The target is a pyrimidine reductase of riboflavin biosynthesis from the Terrabacteria group.

Target sequence: MIEGMPDAGQKGQDRPGRPRVVAHNSSSVDGRVTLSPGMLLMTDERWPVYSGSAYADVKRRHDPQVILEGSGSFVTDDQTAGQFPPPTETAEVLRQHYLPDHIKALATKGWLVVPDSRGRVRWVYKQFPGPDWEGWHLLVLVAAATPLEYLSFLRREGIPYLLVGDQRVDLEAALKELGDRLNVQTVVSTGGGRLNGALLRAGLLDEIEIEVVPIAVGGTTTPALFTATDLPLDASPTPLRLLAVERRSRDRVLLRYHVAEPGL

Starting nanobody, numbered sequentially along its chain: DVQLQASGGGSVQAGGSLRLSCVASQNISLHQTVGWYRQVPGSQRERVALIGKDGTKLAGSVEGRFTISRDNAKNSIYLQMNNLKPEDSAVYYCRAFILMVYWGQGTQVTVSS

The predicted pose of the binder on its target:
């Protein structure tokens, strides 16, 4: 009853892969995603011209089951986060994945996934408004150190979460869980420079896709496409191979790079 | 969809005041940026006042005369306009952003000499 399997000598089969991860951003020619600290490039009144239905475009190009966003896109106050009511559940219960089948059924097209290790976002949407988000559902990534009152808030609101990591979200473990539990094949990250930096340093990017808009921003504190600690003296930068260059309307350029596999 | 309903426009003499209101159909507490723009026919829409992540920004031409605020409990954004000038005559639009841009329908402000 051999169903065309390779010989039995294969070593417990290939290691399970993780989803393919594409980082996609619009940026200035000098690699900025903001006009100044706290002012997103998307607040520019020219944004509709430059974005050109950015979410629709990346969904068409990559067919992702996950859009990954940083929590910074959803924290609007510079004050301390609002208080959450005390939990009624035990730590043992709260520090488990929360992904009920009836909530999974709501994500008919995909997931908006947001890491929030510190539990900062006071969510008011589980499904975001607008035609680009129909059939998409929020999923939060948390860690063991994430405050219990935040985890209790998520359960009370019916917001699913995956517990991945100790002090902060472990993005590699998160990607594996998304693949295993939700059959995610492709993730498009549209997060800011800190999330991009975390993905880059963890070696979790397969493609970097940049829509360059024809502006220069500058600034010593203006966030860049990739914000991460400086490379150690003995480290090499991540090599890329060009996949495509497309001139777009209004002097934009779409650049697509494959992230080369480590070790040649 | 988030719907934004702008109101409070009207006619006023120079030096007068108006308060614009913009009511959202959904909770706006997560909106990264909310604010007001204005447009004179035949011109581009220009920024008047924004509330962003790190506070407010006002156009230089309205600084000291206009104040923007929001009331998240009422899902509302306000523009208090004092010492109005004829140059302030325009259609005023409220705007909100969370993952995509939402505009109100506009409210006309007319300032006579």

All structures and binding effects here are model predictions, and experiments might show something different.

## Design 1: Arg95→Trp

Mutating Arg95→Trp in the nanobody's CDR3 lowered predicted affinity. Arginine had rested against the target's Thr43, whereas the tryptophan variant could not be placed reliably. A rigid double ring may have been too bulky to replace a flexible chain here. The starting design remained the current lead.

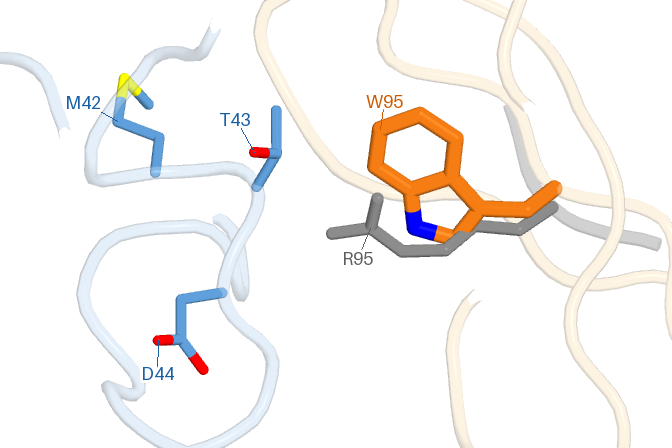
Arg95→Trp beside target Met42, Thr43 and Asp44, with the old side chain gray, the new one orange and target residues blue. Each close-up shows one of several predicted models, with close polar atoms joined by dashes; the text counts only contacts that most of the models share.

## Design 2: Leu99→Glu

With Leu99→Glu in CDR3, predicted affinity fell sharply. Leucine had nestled among the target's Tyr55, Phe74, Phe128 and Trp133, and no convincing binding mode emerged with glutamate. Burying a carboxylate among aromatic rings probably cost it its surrounding water with little in return.

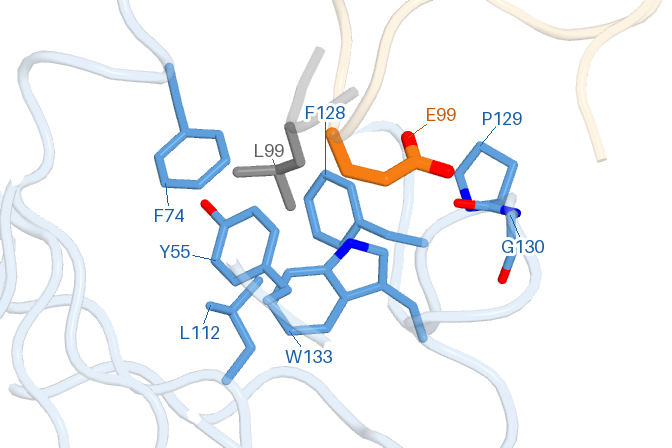
Leu99→Glu laid onto the earlier pose, with target Tyr55, Phe74, Phe128 and Trp133.

## Design 3: His31→Phe

The CDR1 mutation His31→Phe raised predicted affinity, and this design became the current lead. Either ring only grazed the target's Thr76 and Tyr125, so direct contacts explained little. Elsewhere, binder Leu30 gained packing against target Tyr125, while binder Asp1 lost a hydrogen bond to the backbone of target Gly130. The more hydrophobic ring may have helped indirectly, by settling CDR1.

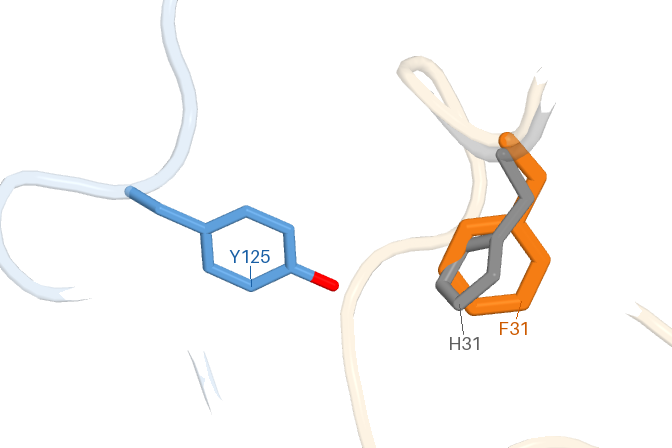
His31→Phe beside target Tyr125.

## Design 4: Tyr102→Gln

Predicted affinity fell steeply with Tyr102→Gln in CDR3. In the current lead, tyrosine only brushed the target's Pro129 and Gly130, yet the variant had no dependable placement. Such light contact hardly accounted for the loss, though the ring may have supported the shape of CDR3.

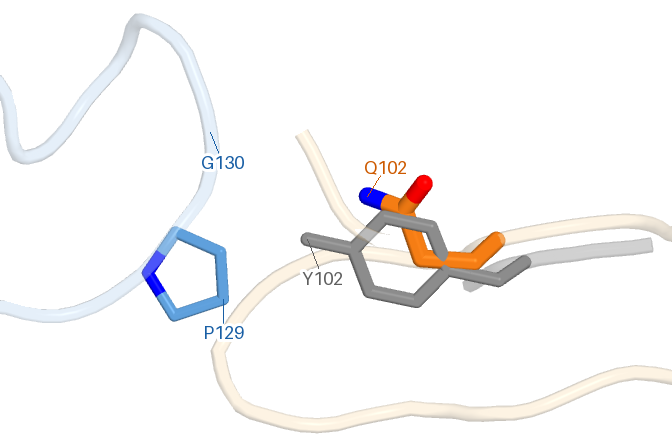
Tyr102→Gln near target Pro129 and Gly130.

## Design 5: Asn27→Ser

Asn27→Ser in CDR1 left predicted affinity about the same and was not kept. Both residues lay against the target's Val124 and hydrogen-bonded to its Tyr125 through their own backbone. A main-chain bond needs no particular side chain, which likely explained the tolerance.

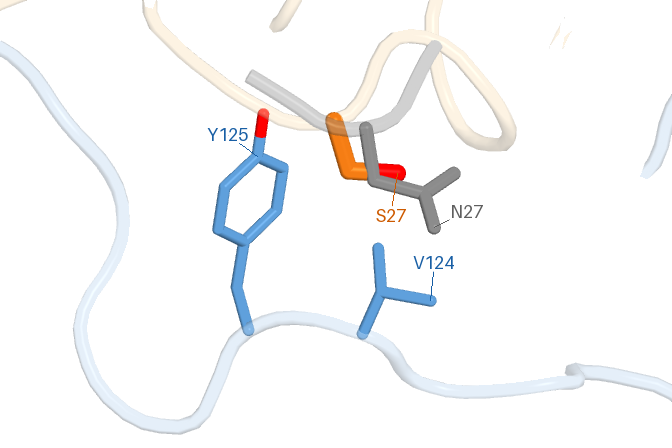
Asn27→Ser with target Val124 and Tyr125.

## Design 6: Ser29→His

A large fall in predicted affinity followed Ser29→His in CDR1. Serine had made only glancing contact with the target's Thr76, Arg122 and Val124, and with histidine the arrangement of the complex became uncertain. The larger side chain may have crowded this edge or bent the loop.

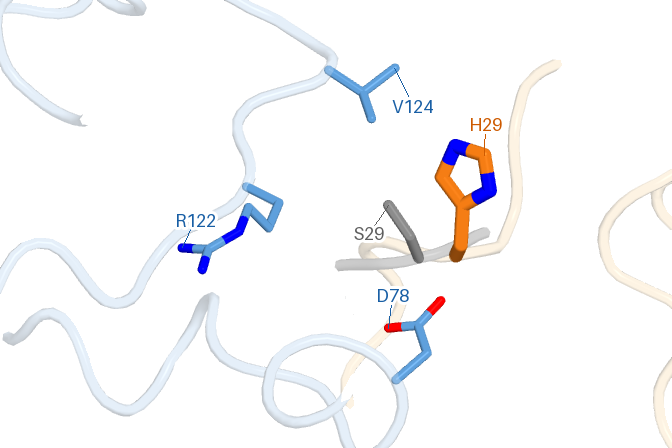
Ser29→His near target Asp78, Arg122 and Val124.

## Design 7: Leu30→Thr

Leu30→Thr in CDR1 sent predicted affinity far down. Leucine had reached the target's Phe74, Trp123, Val124, Tyr125 and Phe128, while the threonine variant found no well-defined fit. Threonine perhaps gave up packing on this hydrophobic patch without supplying anything in its place.

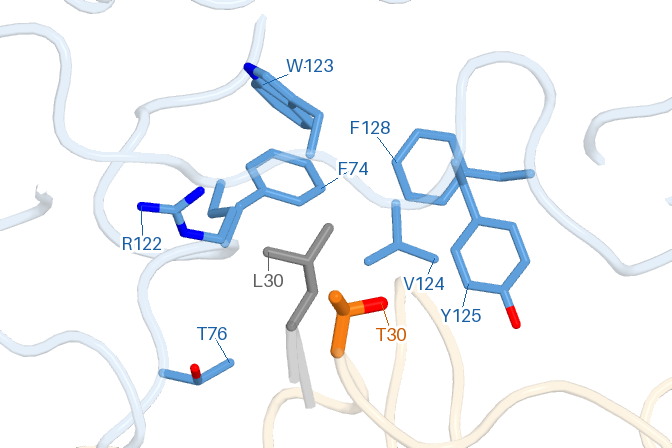
Leu30→Thr among target Phe74, Trp123, Val124, Tyr125 and Phe128.

## Design 8: Lys57→Asp

When Lys57→Asp reversed a charge in CDR2, predicted affinity fell sharply. Lysine had no persistent target contact in the current lead, and the variant could not be positioned with confidence, so the contacts offered no explanation. Longer-range repulsion from acidic target residues, such as Asp44 and Glu45, was one possibility.

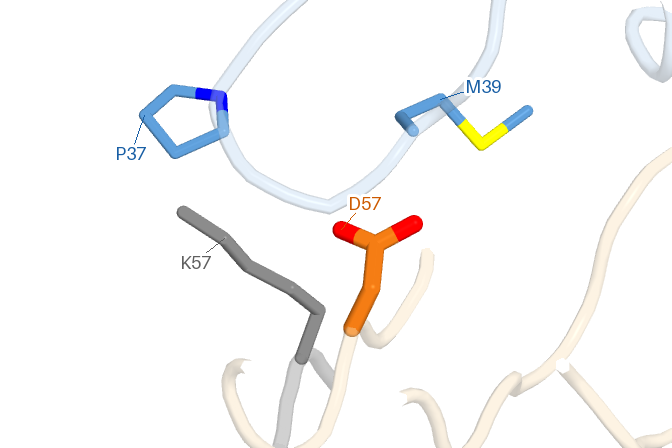
Lys57→Asp near target Pro37 and Met39.

## Design 9: Leu30→Gln

Predicted affinity held steady with Leu30→Gln, so the current lead kept leucine. Glutamine packed on less of the target, retaining Trp123 and Val124, but added a hydrogen bond to the Val124 backbone. Binder Phe31 settled against target Tyr125, while framework residues Tyr37 and Arg47 lost a hydrogen bond and a salt bridge, respectively, to target Glu45. Gains and losses apparently cancelled.

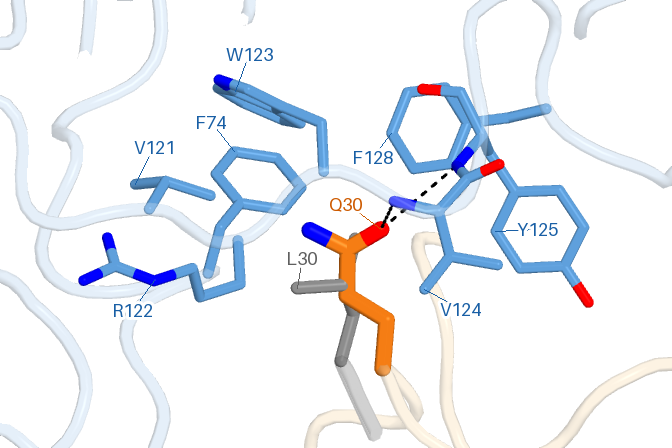
Leu30→Gln beside target Trp123, Val124 and Tyr125.

## Design 10: Phe97→Tyr

With Phe97→Tyr in CDR3, predicted affinity rose, and the mutation joined Phe31 in the current lead. Phenylalanine had packed against the target's Met42 and Thr43, and tyrosine kept only Thr43. No new hydrogen bond appeared, so the contacts left the gain unexplained. The hydroxyl may simply have suited a partly exposed site.

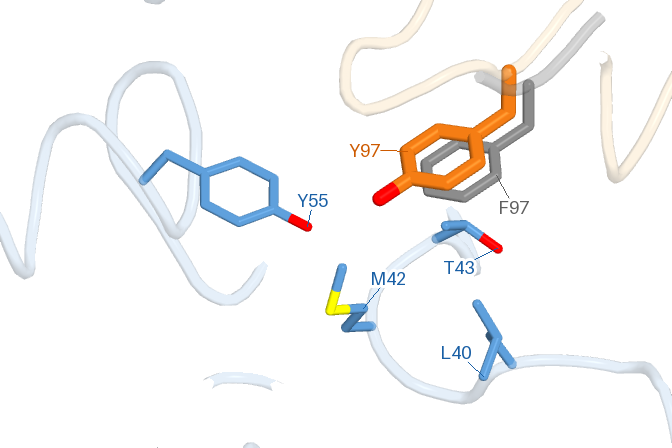
Phe97→Tyr with target Leu40, Met42, Thr43 and Tyr55.

## Design 11: Arg95→Phe

Arg95→Phe in CDR3 raised predicted affinity and was carried forward with Phe31 and Tyr97. Arginine had been hydrogen-bonding to the backbone of target Thr43, and phenylalanine packed against that residue instead. Binder Tyr37 moved its hydrogen bond from target Glu45 to the Thr43 backbone, and binder Leu50 also met Thr43. Binder Arg47 gained a backbone hydrogen bond to target Glu45, lost a salt bridge with target Asp44 and escaped the like charge of target Arg46.

A single ring seemed to let the surfaces close together where tryptophan had not, although tryptophan was tested before the other mutations were present.

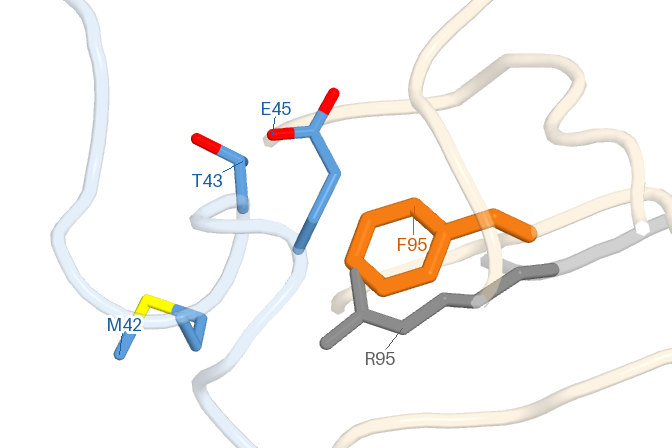
Arg95→Phe beside target Met42, Thr43 and Glu45.

## Design 12: Leu99→Arg

Predicted affinity fell with Leu99→Arg. The nanobody adopted a different pose, giving up leucine's contacts with the target's Phe74, Phe128 and Trp133. Arginine instead lay against target Met42, Ala54, Tyr55 and Thr190, hydrogen-bonded to Tyr50 and the Thr190 backbone, and formed a salt bridge with Glu69. These new interactions apparently did not repay the loss of the original hydrophobic fit.

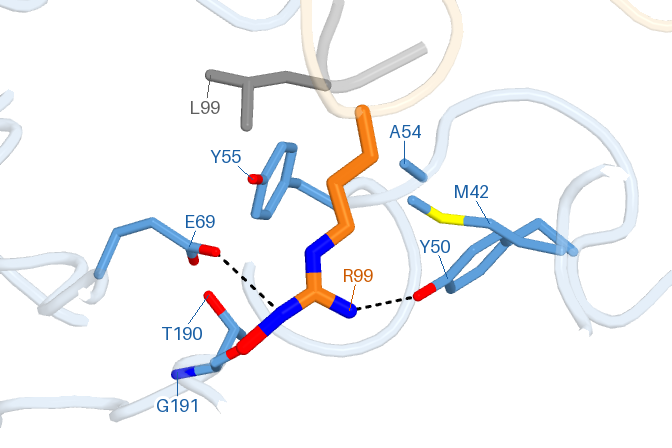
Leu99→Arg with target Met42, Tyr50, Tyr55, Glu69 and Thr190.

## Design 13: Phe31→Gly

Phe31→Gly in CDR1 brought a steep fall in predicted affinity. The ring had only skimmed the target's Thr76 and Tyr125, but without it no reliable complex was predicted. Glycine loosens a backbone, so this result and the earlier gain over histidine both suggested that phenylalanine helped organize the loop.

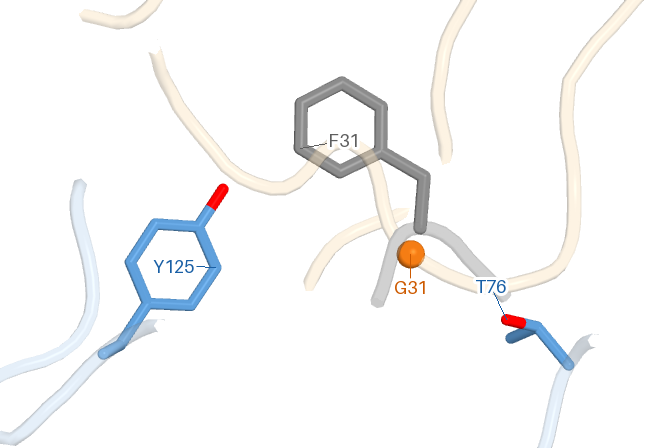
Phe31→Gly laid onto the earlier pose, with target Thr76 and Tyr125.

## Design 14: Leu30→Asn

Leu30→Asn made little difference to predicted affinity and was not adopted. Of leucine's packing on target Trp123, Val124, Tyr125 and Phe128, asparagine retained only Val124, but it hydrogen-bonded to the target backbone at Phe74, Arg122 and Val124. Binder Ser29 and Phe31 also gained packing on target Val124 and Tyr125, respectively. As with glutamine, an amide seemed able to trade hydrophobic contact for hydrogen bonds.

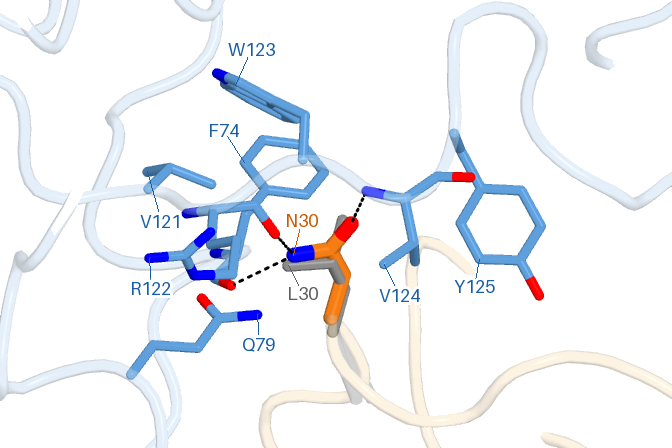
Leu30→Asn among target Phe74, Arg122, Trp123, Val124 and Tyr125.

## Design 15: Phe95→Gly

With Phe95→Gly, predicted affinity fell. The ring's packing on target Thr43 vanished, and glycine made no lasting contact. Binder Arg47 also lost its packing and backbone hydrogen bond with target Glu45. Binder Leu99 picked up target Tyr55 and Glu69, apparently too little to offset the missing ring.

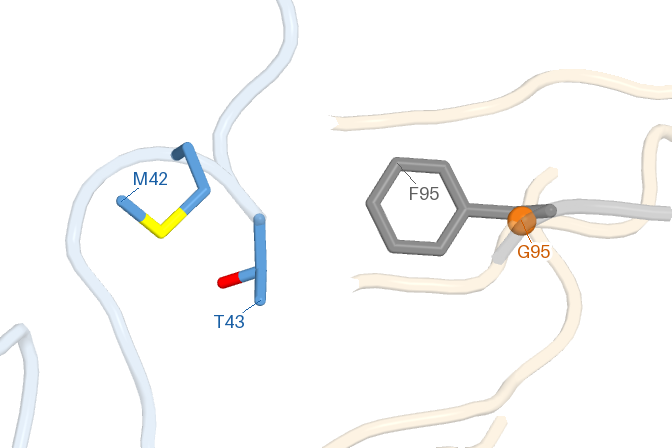
Phe95→Gly beside target Met42 and Thr43.

## Design 16: Leu30→Ile

Predicted affinity was essentially unchanged by Leu30→Ile, and leucine stayed. Isoleucine held on to the target's Val124 and Phe128 but lost Trp123 and Tyr125, while binder Phe31 took up packing on Tyr125. Enough hydrophobic contact seemed to survive. Since isoleucine branches near the backbone just as threonine does, branching alone could not explain threonine's result.

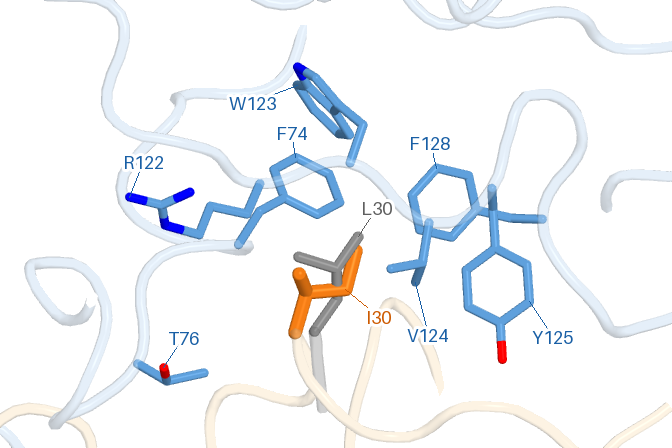
Leu30→Ile with target Trp123, Val124, Tyr125 and Phe128.

## Design 17: Thr33→Val

Thr33→Val in CDR1 left predicted affinity about level, and the current lead stood. Valine kept threonine's contact with target Thr43 and added target Leu40, while binder Asp54 and Leu99 gained target Pro37 and Tyr55, respectively. The two side chains are similar in shape, which may have mattered more than the hydroxyl.

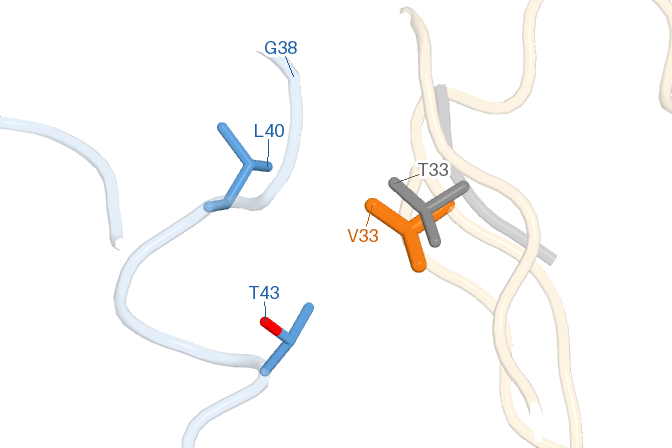
Thr33→Val near target Gly38, Leu40 and Thr43.

## The final design

Design 11 was the best overall, combining His31→Phe, Phe97→Tyr and Arg95→Phe. Its predicted affinity was far above that of the starting nanobody, and its interface was modelled with moderate confidence.

Final sequence: DVQLQASGGGSVQAGGSLRLSCVASQNISLFQTVGWYRQVPGSQRERVALIGKDGTKLAGSVEGRFTISRDNAKNSIYLQMNNLKPEDSAVYYCFAYILMVYWGQGTQVTVSS

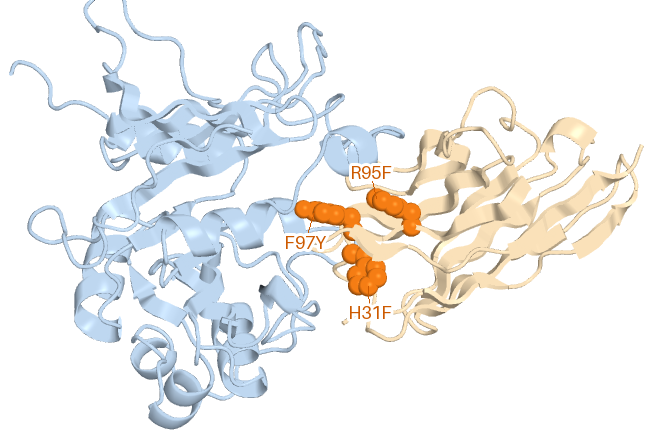
The final complex, with the target pale blue, the binder pale orange and the mutated side chains as orange spheres.

## What this target wants from a binder

The predictions favored hydrophobic packing on the target's Phe74, Phe128 and Trp133, supplied by binder Leu99 with help from Ile98. Around target Thr43, they preferred phenylalanine at binder position 95 and tyrosine at 97. Beside target Val124, binder position 30 accepted either hydrophobic leucine and isoleucine or amides that reached the target backbone. Phenylalanine was favored at 31 despite little direct contact, while serine at 27 and valine at 33 were neutral.

On the binder, the predictions argued against glutamate or arginine at 99, tryptophan or glycine at 95, threonine at 30 and glycine at 31. They also favored keeping Ser29, Lys57 and Tyr102, although only one replacement was tried for each. Sparse contact did not make a residue safe to mutate, and extra contacts did not always raise predicted affinity.